Researcher: The target is the transcriptional regulatory protein TctD.

Target sequence: MRILIAEDDSILADALTRSLRQGGYAVDHVKTGLEADSALCAQTFDLLILDLGLPRLPGHEVLRRLRARNSHLPVLILTASDSVDARVKGLDLGADDYMAKPFALAELEARVRALTRRGAGADAARRGRRLDGHPSRPAQLRPGRTNRLYQ

Starting minibinder sequence: PPSPLEEAVRELVDALRPHRGSDEFRRRLERGDFLDLIVRAAMLAREADPDAPETRASLSRYRQLAAEIEEAARR

Co-folded model of the target and the binder:
Amino acid sequence: MRILIAEDDSILADALTRSLRQGGYAVDHVKTGLEADSALCAQTFDLLILDLGLPRLPGHEVLRRLRARNSHLPVLILTASDSVDARVKGLDLGADDYMAKPFALAELEARVRALTRRGAGADAARRGRRLDGHPSRPAQLRPGRTNRLYQ
Amino acid sequence: PPSPLEEAVRELVDALRPHRGSDEFRRRLERGDFLDLIVRAAMLAREADPDAPETRASLSRYRQLAAEIEEAARR
Repeated sequence: MRILIAEDDSILADALTRSLRQGGYAVDHVKTGLEADSALCAQTFDLLILDLGLPRLPGHEVLRRLRARNSHLPVLILTASDSVDARVKGLDLGADDYMAKPFALAELEARVRALTRRGAGADAARRGRRLDGHPSRPAQLRPGRTNRLYQ
Repeated sequence: PPSPLEEAVRELVDALRPHRGSDEFRRRLERGDFLDLIVRAAMLAREADPDAPETRASLSRYRQLAAEIEEAARR
């Protein structure tokens, strides 16, 4: 299981990396949205942990580009905003889960386990679909994936 | 009442104080003994208003502590 962390705070990124490596994950880290987009194009991961406040390329744009390539990679958003509107907008962009800062590492680890367990099952059968206990994002449609009028 | 950042920094300082300036400090950091405290302080410091007078001292203290943590990790 290989995780990409896109986070520009080096102290936070190092702590998250150590925590997840102790959980048995391979962890790669990038500091900018542009680096995240490049890594996602060049390599395969099982989870993206994405801070929205990235420099160079905003986190929302990283997610938009990823989904435009028809990727079903599970995405956990880290955000400073805990508003319902911010969470809804991120889910409409195709994120699988959100965590508002500040959060406990134990909560992050539990969500990572859930998303990677679900993703592993989905890869074996088909692209991301809902499993017991947690909604997965709905199946992606062709262009207009943010439009939900009739779909 | 103290801000969440002030509380988080104080908790981190208190946890690290007995070990500072020693090989034990580096060993505990490498073992991940303080990860939860470090993560909480880092997140709150990132989101704190740098212009708010009530957070300025805590941000300064956090940045000094972060520098010590990075220096210890380098060894």

Modeller: All structures and effects on binding described here come from computational prediction, not from laboratory measurement.

Researcher: What happens if the binder changes valine 39 to arginine, leucine 44 to arginine, glutamate 47 to arginine and glutamate 70 to glycine?

Modeller: Computed binding goes down sharply, and the variant has no reliable placement. In the starting design, Val39 lies against the target's Leu12 and Leu105, Glu47 touches its Ala80, and Glu70 meets its Ser10 and Ile11. A charge between those leucines is plausibly costly, though the changes cannot be separated.

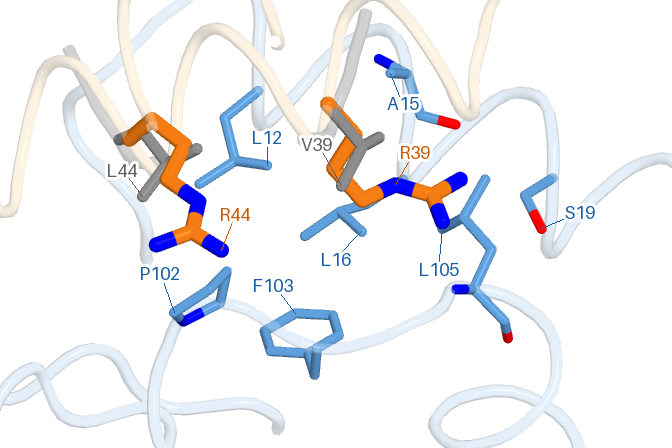
Valine 39 to arginine and leucine 44 to arginine, overlaid on the earlier pose near target Leu12, Pro102 and Leu105, with old side chains gray, new ones orange and target residues blue. In every panel, a dashed line is a polar contact in that particular model; a bond that most other predictions lack is treated as absent in the text.

Researcher: And leucine 35 to glutamine alone?

Modeller: It is a poorer predicted binder, with an uncertain pose. Leu35, on the binder's third helix, rests against the target's Ala15, Arg18, Ser19 and Leu105. A polar amide probably suits that largely nonpolar contact less well.

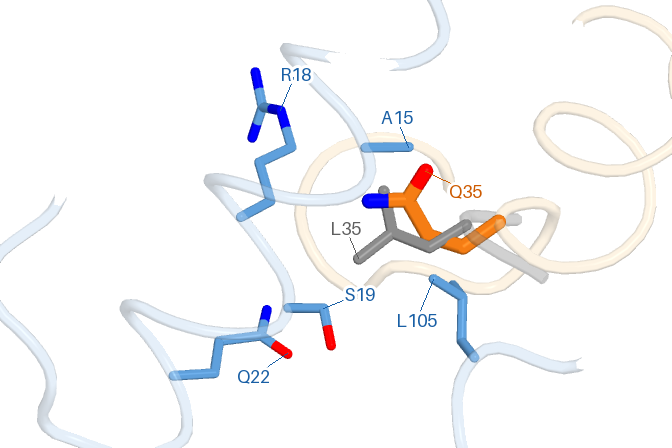
Leucine 35 to glutamine, beside target Ala15, Arg18, Ser19 and Leu105.

Researcher: What about arginine 31 to glutamine, leucine 35 to threonine and leucine 44 to glutamate?

Modeller: The variant is far less likely to bind, by the model, and finds no dependable pose. Arg31's hydrogen bond to target Gln22 uses the binder's backbone, so it need not require arginine. The shorter, more polar Thr35 is a likelier suspect.

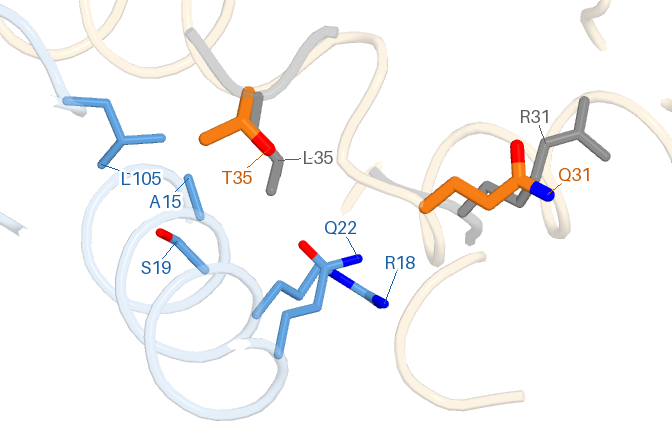
Leucine 35 to threonine and arginine 31 to glutamine, near target Ala15, Arg18 and Gln22.

Researcher: Suppose we change leucine 35 to asparagine, valine 39 to leucine and methionine 43 to leucine.

Modeller: The modelled interaction gets much weaker, leaving no trustworthy pose. All these sites lie along one face of the third helix, where Met43 touches the target's Leu12, Lys101, Pro102 and Phe103. Since Leu35 is replaced too, this says little about either new leucine.

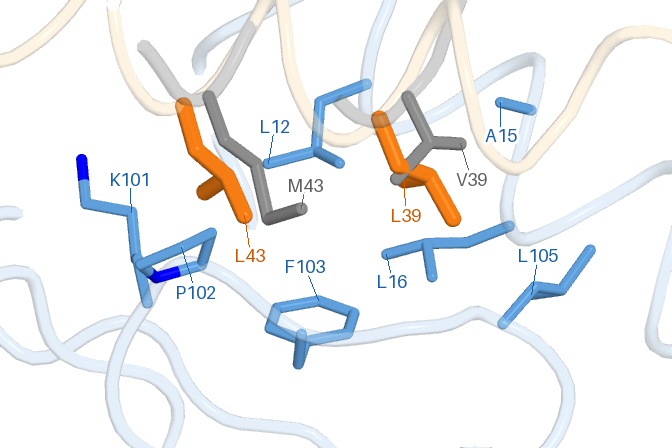
Methionine 43 to leucine and valine 39 to leucine, near target Leu12, Phe103 and Leu105.

Researcher: How does methionine 43 to glutamine fare?

Modeller: It is a better predicted binder and becomes the working design. Gln43 still lies against the target's Leu12, Pro102 and Phe103, and adds a hydrogen bond to the Phe103 backbone. Loops often leave backbone groups available to an amide like this. That bond seems to outweigh the loss of the binder's hydrogen bonds from Asp36 and Arg46 to target backbone, and of its contact with target Ala80.

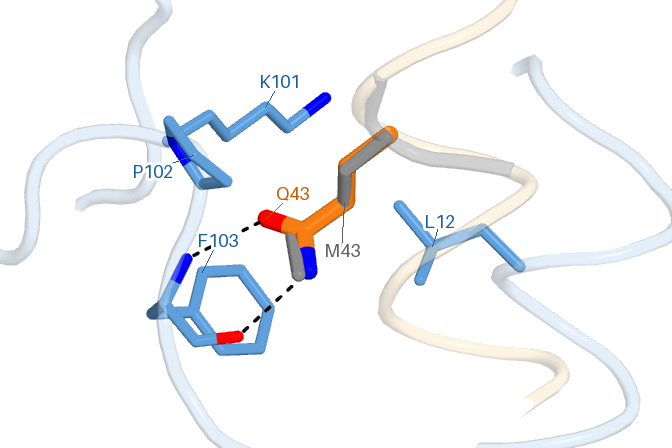
Methionine 43 to glutamine, with the old binder overlaid on the new pose, beside target Leu12, Pro102 and Phe103.

Researcher: What do arginine 31 to threonine, leucine 35 to valine, aspartate 36 to serine and glutamine 43 to leucine do?

Modeller: They make it far inferior by the score, with no settled pose. Leucine cannot supply Gln43's side-chain hydrogen bond, and valine has less reach than Leu35. Asp36, which touches target Leu105, also shrinks. Any of these could contribute.

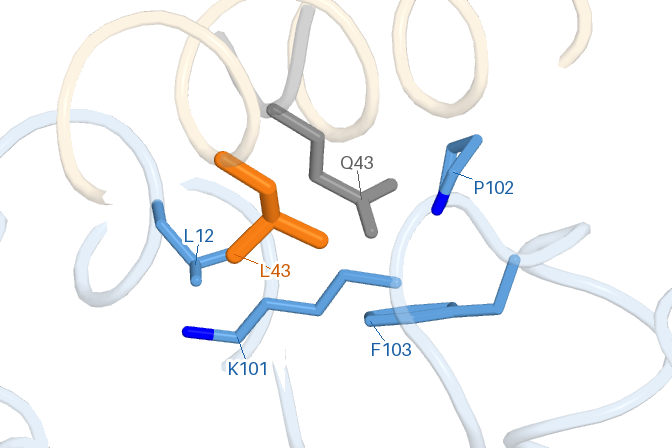
Glutamine 43 to leucine, beside target Leu12, Pro102 and Phe103.

Researcher: And proline 1 to methionine, proline 18 to glutamate and valine 39 to leucine?

Modeller: Computed binding falls steeply, and the placement becomes uncertain. Both prolines sit in binder loops with no lasting target contact. Leucine may crowd Val39's spot against target Leu12 and Leu105 in this setting, but an indirect effect of the proline changes remains possible.

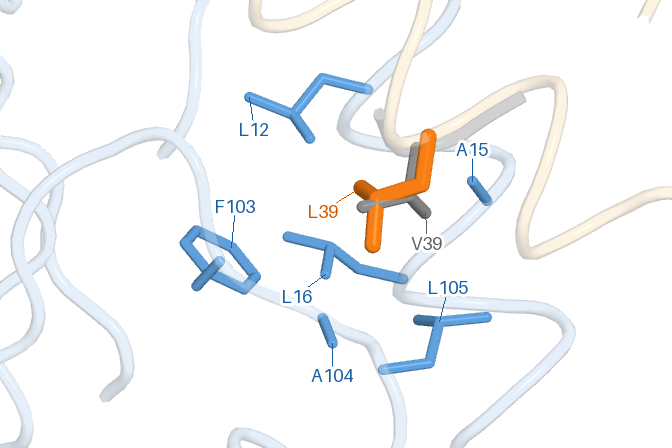
Valine 39 to leucine, near target Leu12, Phe103 and Leu105.

Researcher: Take isoleucine 38 to histidine, alanine 42 to serine and leucine 44 to methionine.

Modeller: That variant is a much poorer predicted binder, without a reliable pose. In the working design, Ala42 sits against the target's Ile11 and Leu12, Ile38 grazes its Ile11 and Ala15, and Leu44 touches its Pro102. Histidine and serine may bring unwelcome polarity to this hydrophobic stretch.

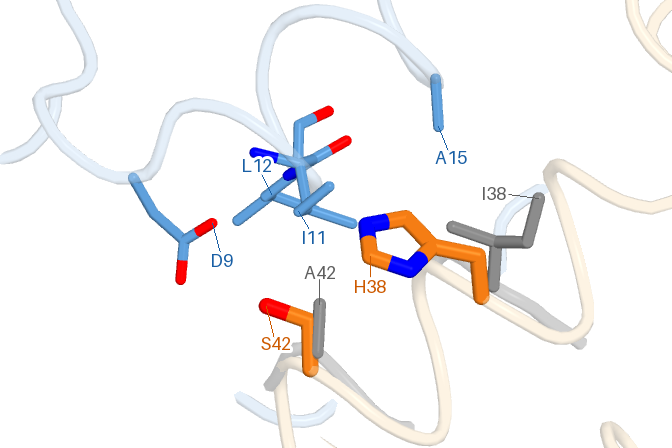
Isoleucine 38 to histidine and alanine 42 to serine, overlaid on the earlier pose near target Ile11, Leu12 and Ala15.

Researcher: What about arginine 31 to valine, arginine 46 to alanine and glutamate 70 to arginine?

Modeller: The modelled interaction weakens greatly, and no pose is convincing. Alanine cannot form Arg46's salt bridge with target Asp8, while Glu70, on the binder's fourth helix beside target Ile11, has its charge reversed. Which change matters is unresolved.

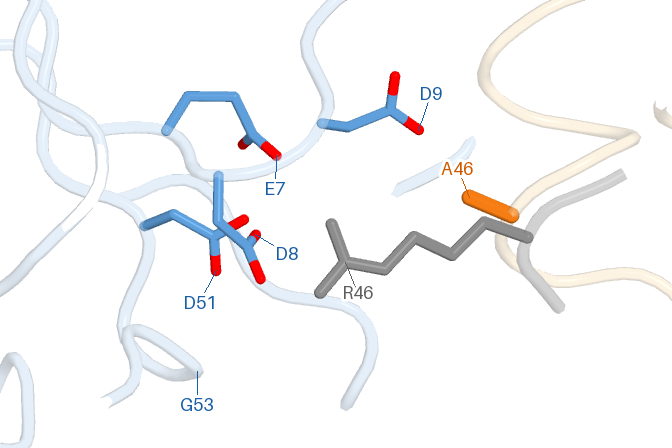
Arginine 46 to alanine, near target Glu7, Asp8 and Asp9.

Researcher: How about leucine 35 to aspartate, aspartate 36 to glutamate, threonine 55 to alanine and alanine 73 to arginine?

Modeller: It is inferior by the score. Asp35 forms a salt bridge with target Arg18, and Arg73 with target Asp14. However, position 35 loses target Ser19, Ala42 loses target Leu12, and Arg73 approaches the similarly charged Arg18. Exposed salt bridges compete with water and may not repay lost packing.

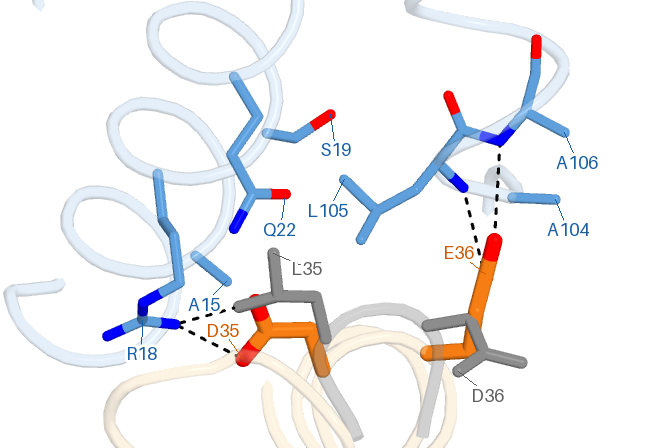
Leucine 35 to aspartate and aspartate 36 to glutamate, near target Arg18, Ser19 and Leu105.

Researcher: And leucine 29 to methionine, valine 39 to alanine and arginine 46 to tyrosine?

Modeller: By the model, binding is much less likely, and the pose is unresolved. Alanine could leave a gap where Val39 meets target Leu12 and Leu105. Tyrosine also replaces a charge partner for target Asp8 with a bulky ring, so the cause is unclear.

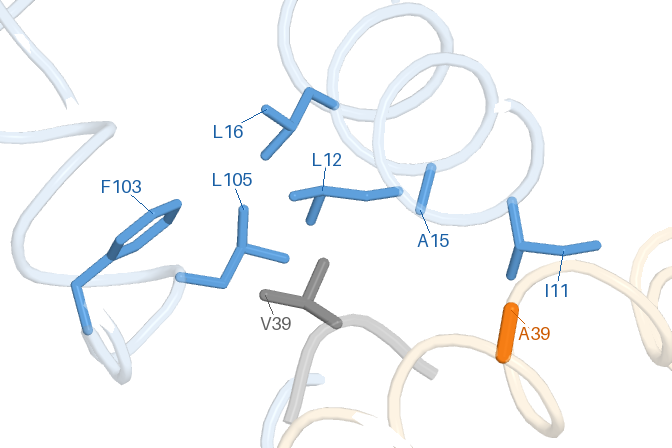
Valine 39 to alanine, overlaid on the earlier pose near target Leu12 and Leu105.

Researcher: What comes of leucine 35 to isoleucine, leucine 44 to tyrosine and tyrosine 62 to tryptophan?

Modeller: Computed binding drops a long way. Yet Ile35 keeps leucine's partners and adds target Leu105, Tyr44 still touches target Pro102, and Trp62 rests on target Ile11. Asp36 loses Leu105, but the contacts do not explain so large a fall.

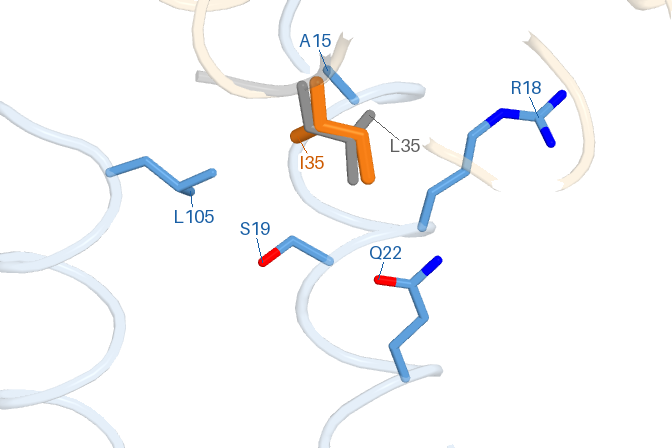
Leucine 35 to isoleucine, beside target Ala15, Arg18, Ser19 and Leu105.

Researcher: Consider phenylalanine 25 to leucine, arginine 46 to alanine and arginine 75 to glutamine.

Modeller: The variant is superior by the score and becomes the working design. Ala46 gives up the salt bridge to target Asp8 and only brushes target Asp9, so that bridge is dispensable here. Positions 25 and 75 make no lasting target contact, while the binder's Glu30 gains a backbone hydrogen bond to target Gln22. No single change can take the credit.

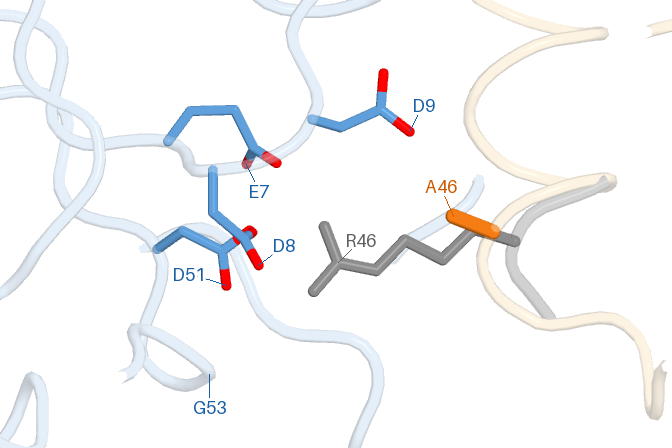
Arginine 46 to alanine, near target Asp8 and Asp9.

Researcher: What about leucine 35 to methionine, aspartate 36 to alanine, tyrosine 62 to arginine and glutamate 70 to serine?

Modeller: It is a far poorer predicted binder, with no dependable placement. Methionine is hydrophobic but more flexible than Leu35, and both Tyr62 and Glu70 lie near target Ile11. Disturbing both contacting helices together may be too much.

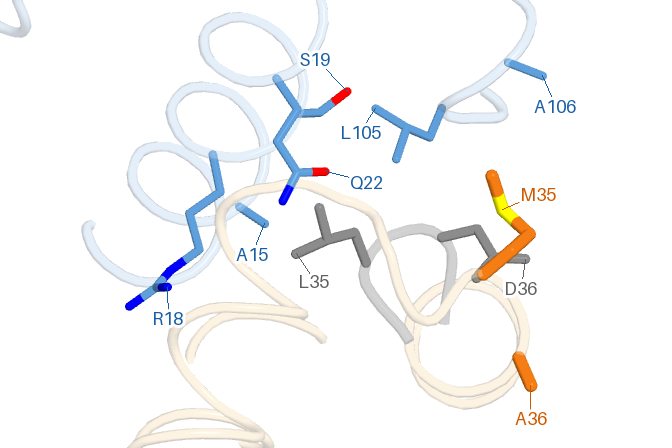
Leucine 35 to methionine and aspartate 36 to alanine, overlaid on the earlier pose near target Ala15, Arg18 and Leu105.

Researcher: And just glutamate 70 to aspartate?

Modeller: The modelled interaction gets much weaker. Glu70 lies against target Ile11, whereas Asp70 has no lasting target contact. The charge is unchanged, so in this pose the shorter side chain apparently cannot reach a partner.

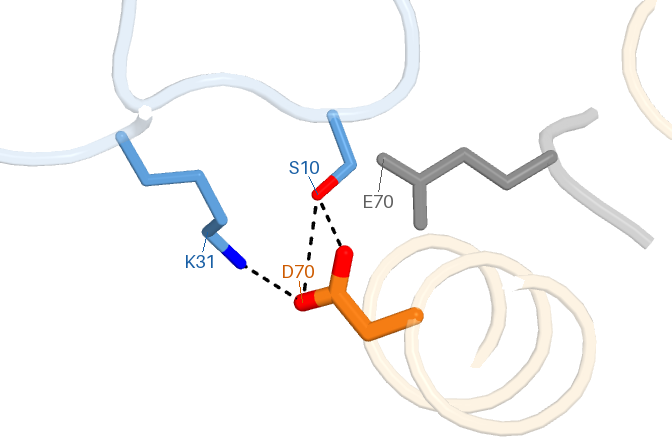
Glutamate 70 to aspartate, with the old binder overlaid on the new pose, near target Ser10 and Lys31.

Researcher: How do alanine 42 to asparagine, alanine 52 to aspartate, serine 58 to alanine and alanine 73 to leucine fare?

Modeller: Computed binding goes far down, and the pose is uncertain. Of these sites, only Ala42 sits closely against the target, at its Ile11 and Leu12. A larger, polar side chain may fit badly there, though that change is not isolated.

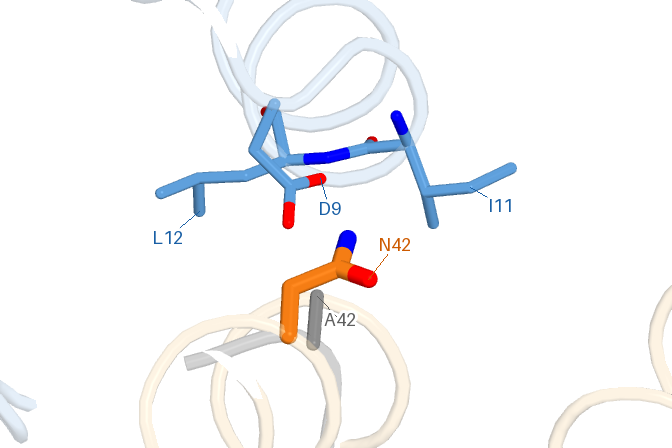
Alanine 42 to asparagine, overlaid on the earlier pose near target Asp9, Ile11 and Leu12.

Researcher: Suppose we combine valine 39 to leucine, alanine 45 to leucine, alanine 66 to valine and glutamate 70 to aspartate.

Modeller: This variant is more likely to bind, by the model, and becomes the working design. The binder shifts. Leu39 leaves the target's Leu12 for its Ala15 and Phe103 while keeping Leu105. Leu45 reaches target Ile11 as Val66 moves off it, and Asp70 forms a salt bridge with target Arg18. Leu35 trades target Ala15 for Gln22, and Ile38 settles onto Ala15.

Asp70 scores badly alone, as do the earlier combinations containing Leu39. The shift probably gives both suitable partners, so the gain belongs to the set.

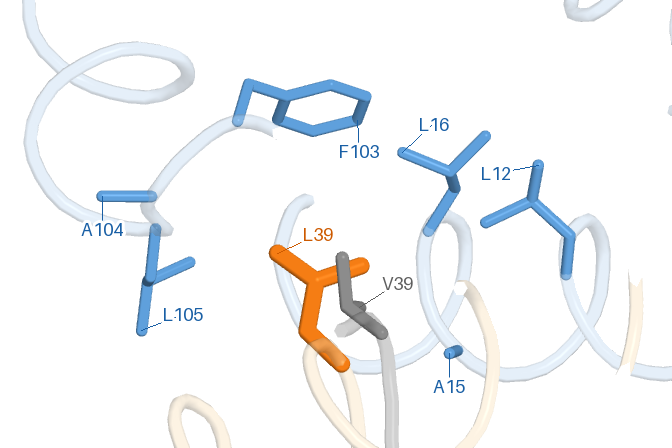
Valine 39 to leucine, near target Ala15, Phe103 and Leu105.

Researcher: And isoleucine 38 to valine, leucine 59 to isoleucine and aspartate 70 to tryptophan?

Modeller: It is far inferior by the score, and the pose moves again. Trp70 spreads over the target's Asp14, Ala15 and Arg18 but cannot form the salt bridge. Val38 only grazes Ala15, and positions 59 and 62 both lose target Ile11. New contacts with target Leu12 and Leu16 apparently do not compensate.

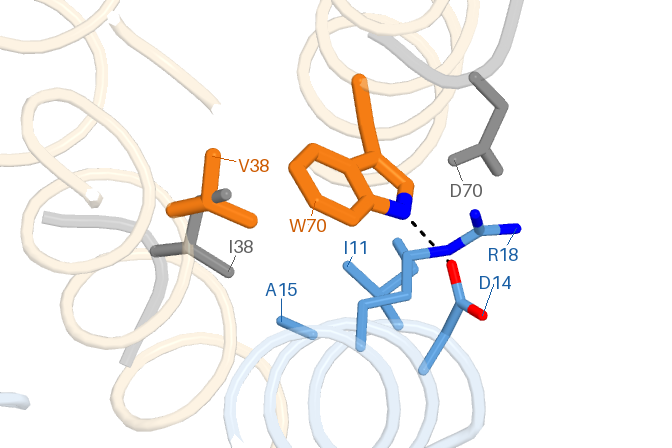
Aspartate 70 to tryptophan and isoleucine 38 to valine, with the old binder overlaid on the new pose, near target Asp14, Ala15 and Arg18.

Researcher: Which design comes out best overall?

Modeller: The working design, which carries Leu25, Leu39, Gln43, Leu45, Ala46, Val66, Asp70 and Gln75. It is a far better predicted binder than the start, and its interface is modelled with confidence.

Final sequence: PPSPLEEAVRELVDALRPHRGSDELRRRLERGDFLDLILRAAQLLAEADPDAPETRASLSRYRQLVAEIDEAARQ

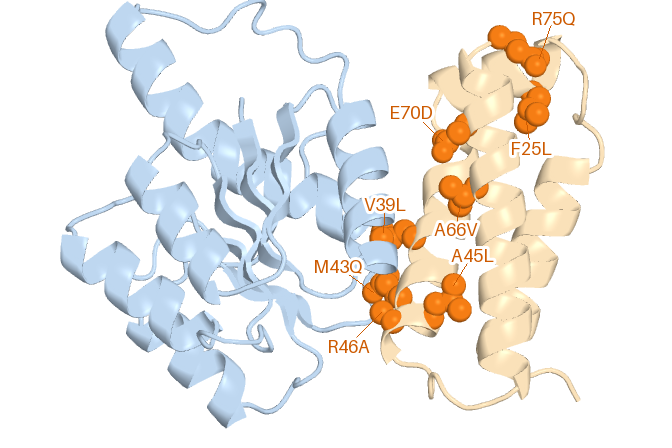
The whole final complex, with the target pale blue, the binder pale orange and side chains that differ from the start as orange spheres.

Researcher: So what does this target want from a binder?

Modeller: The predictions favor a hydrophobic face on the binder's third helix. Leu35 lies against the target's Arg18, Ser19 and Gln22, Ile38 against its Ala15, and Leu39 against its Ala15, Phe103 and Leu105. The binder's small Ala42 joins its Leu45, Leu59 and Tyr62 around target Ile11.

Around that core, they favor well-placed polar groups. The clearest is Gln43, hydrogen-bonded to the target's Phe103 backbone. The binder's Glu30 backbone bonds to target Gln22, and its Asp70 and Glu47 pair with target Arg18 and Lys101. Position 46 can be small.

They disfavor replacing Leu35, since every variant that does so scores lower, though only glutamine appears alone. Combinations with polar side chains at 38, 39 or 42, or leucine at 43, also fare poorly. Leu39 and Asp70 are favored only in the shifted pose, alongside Leu45 and Val66, so avoid treating either as an improvement by itself.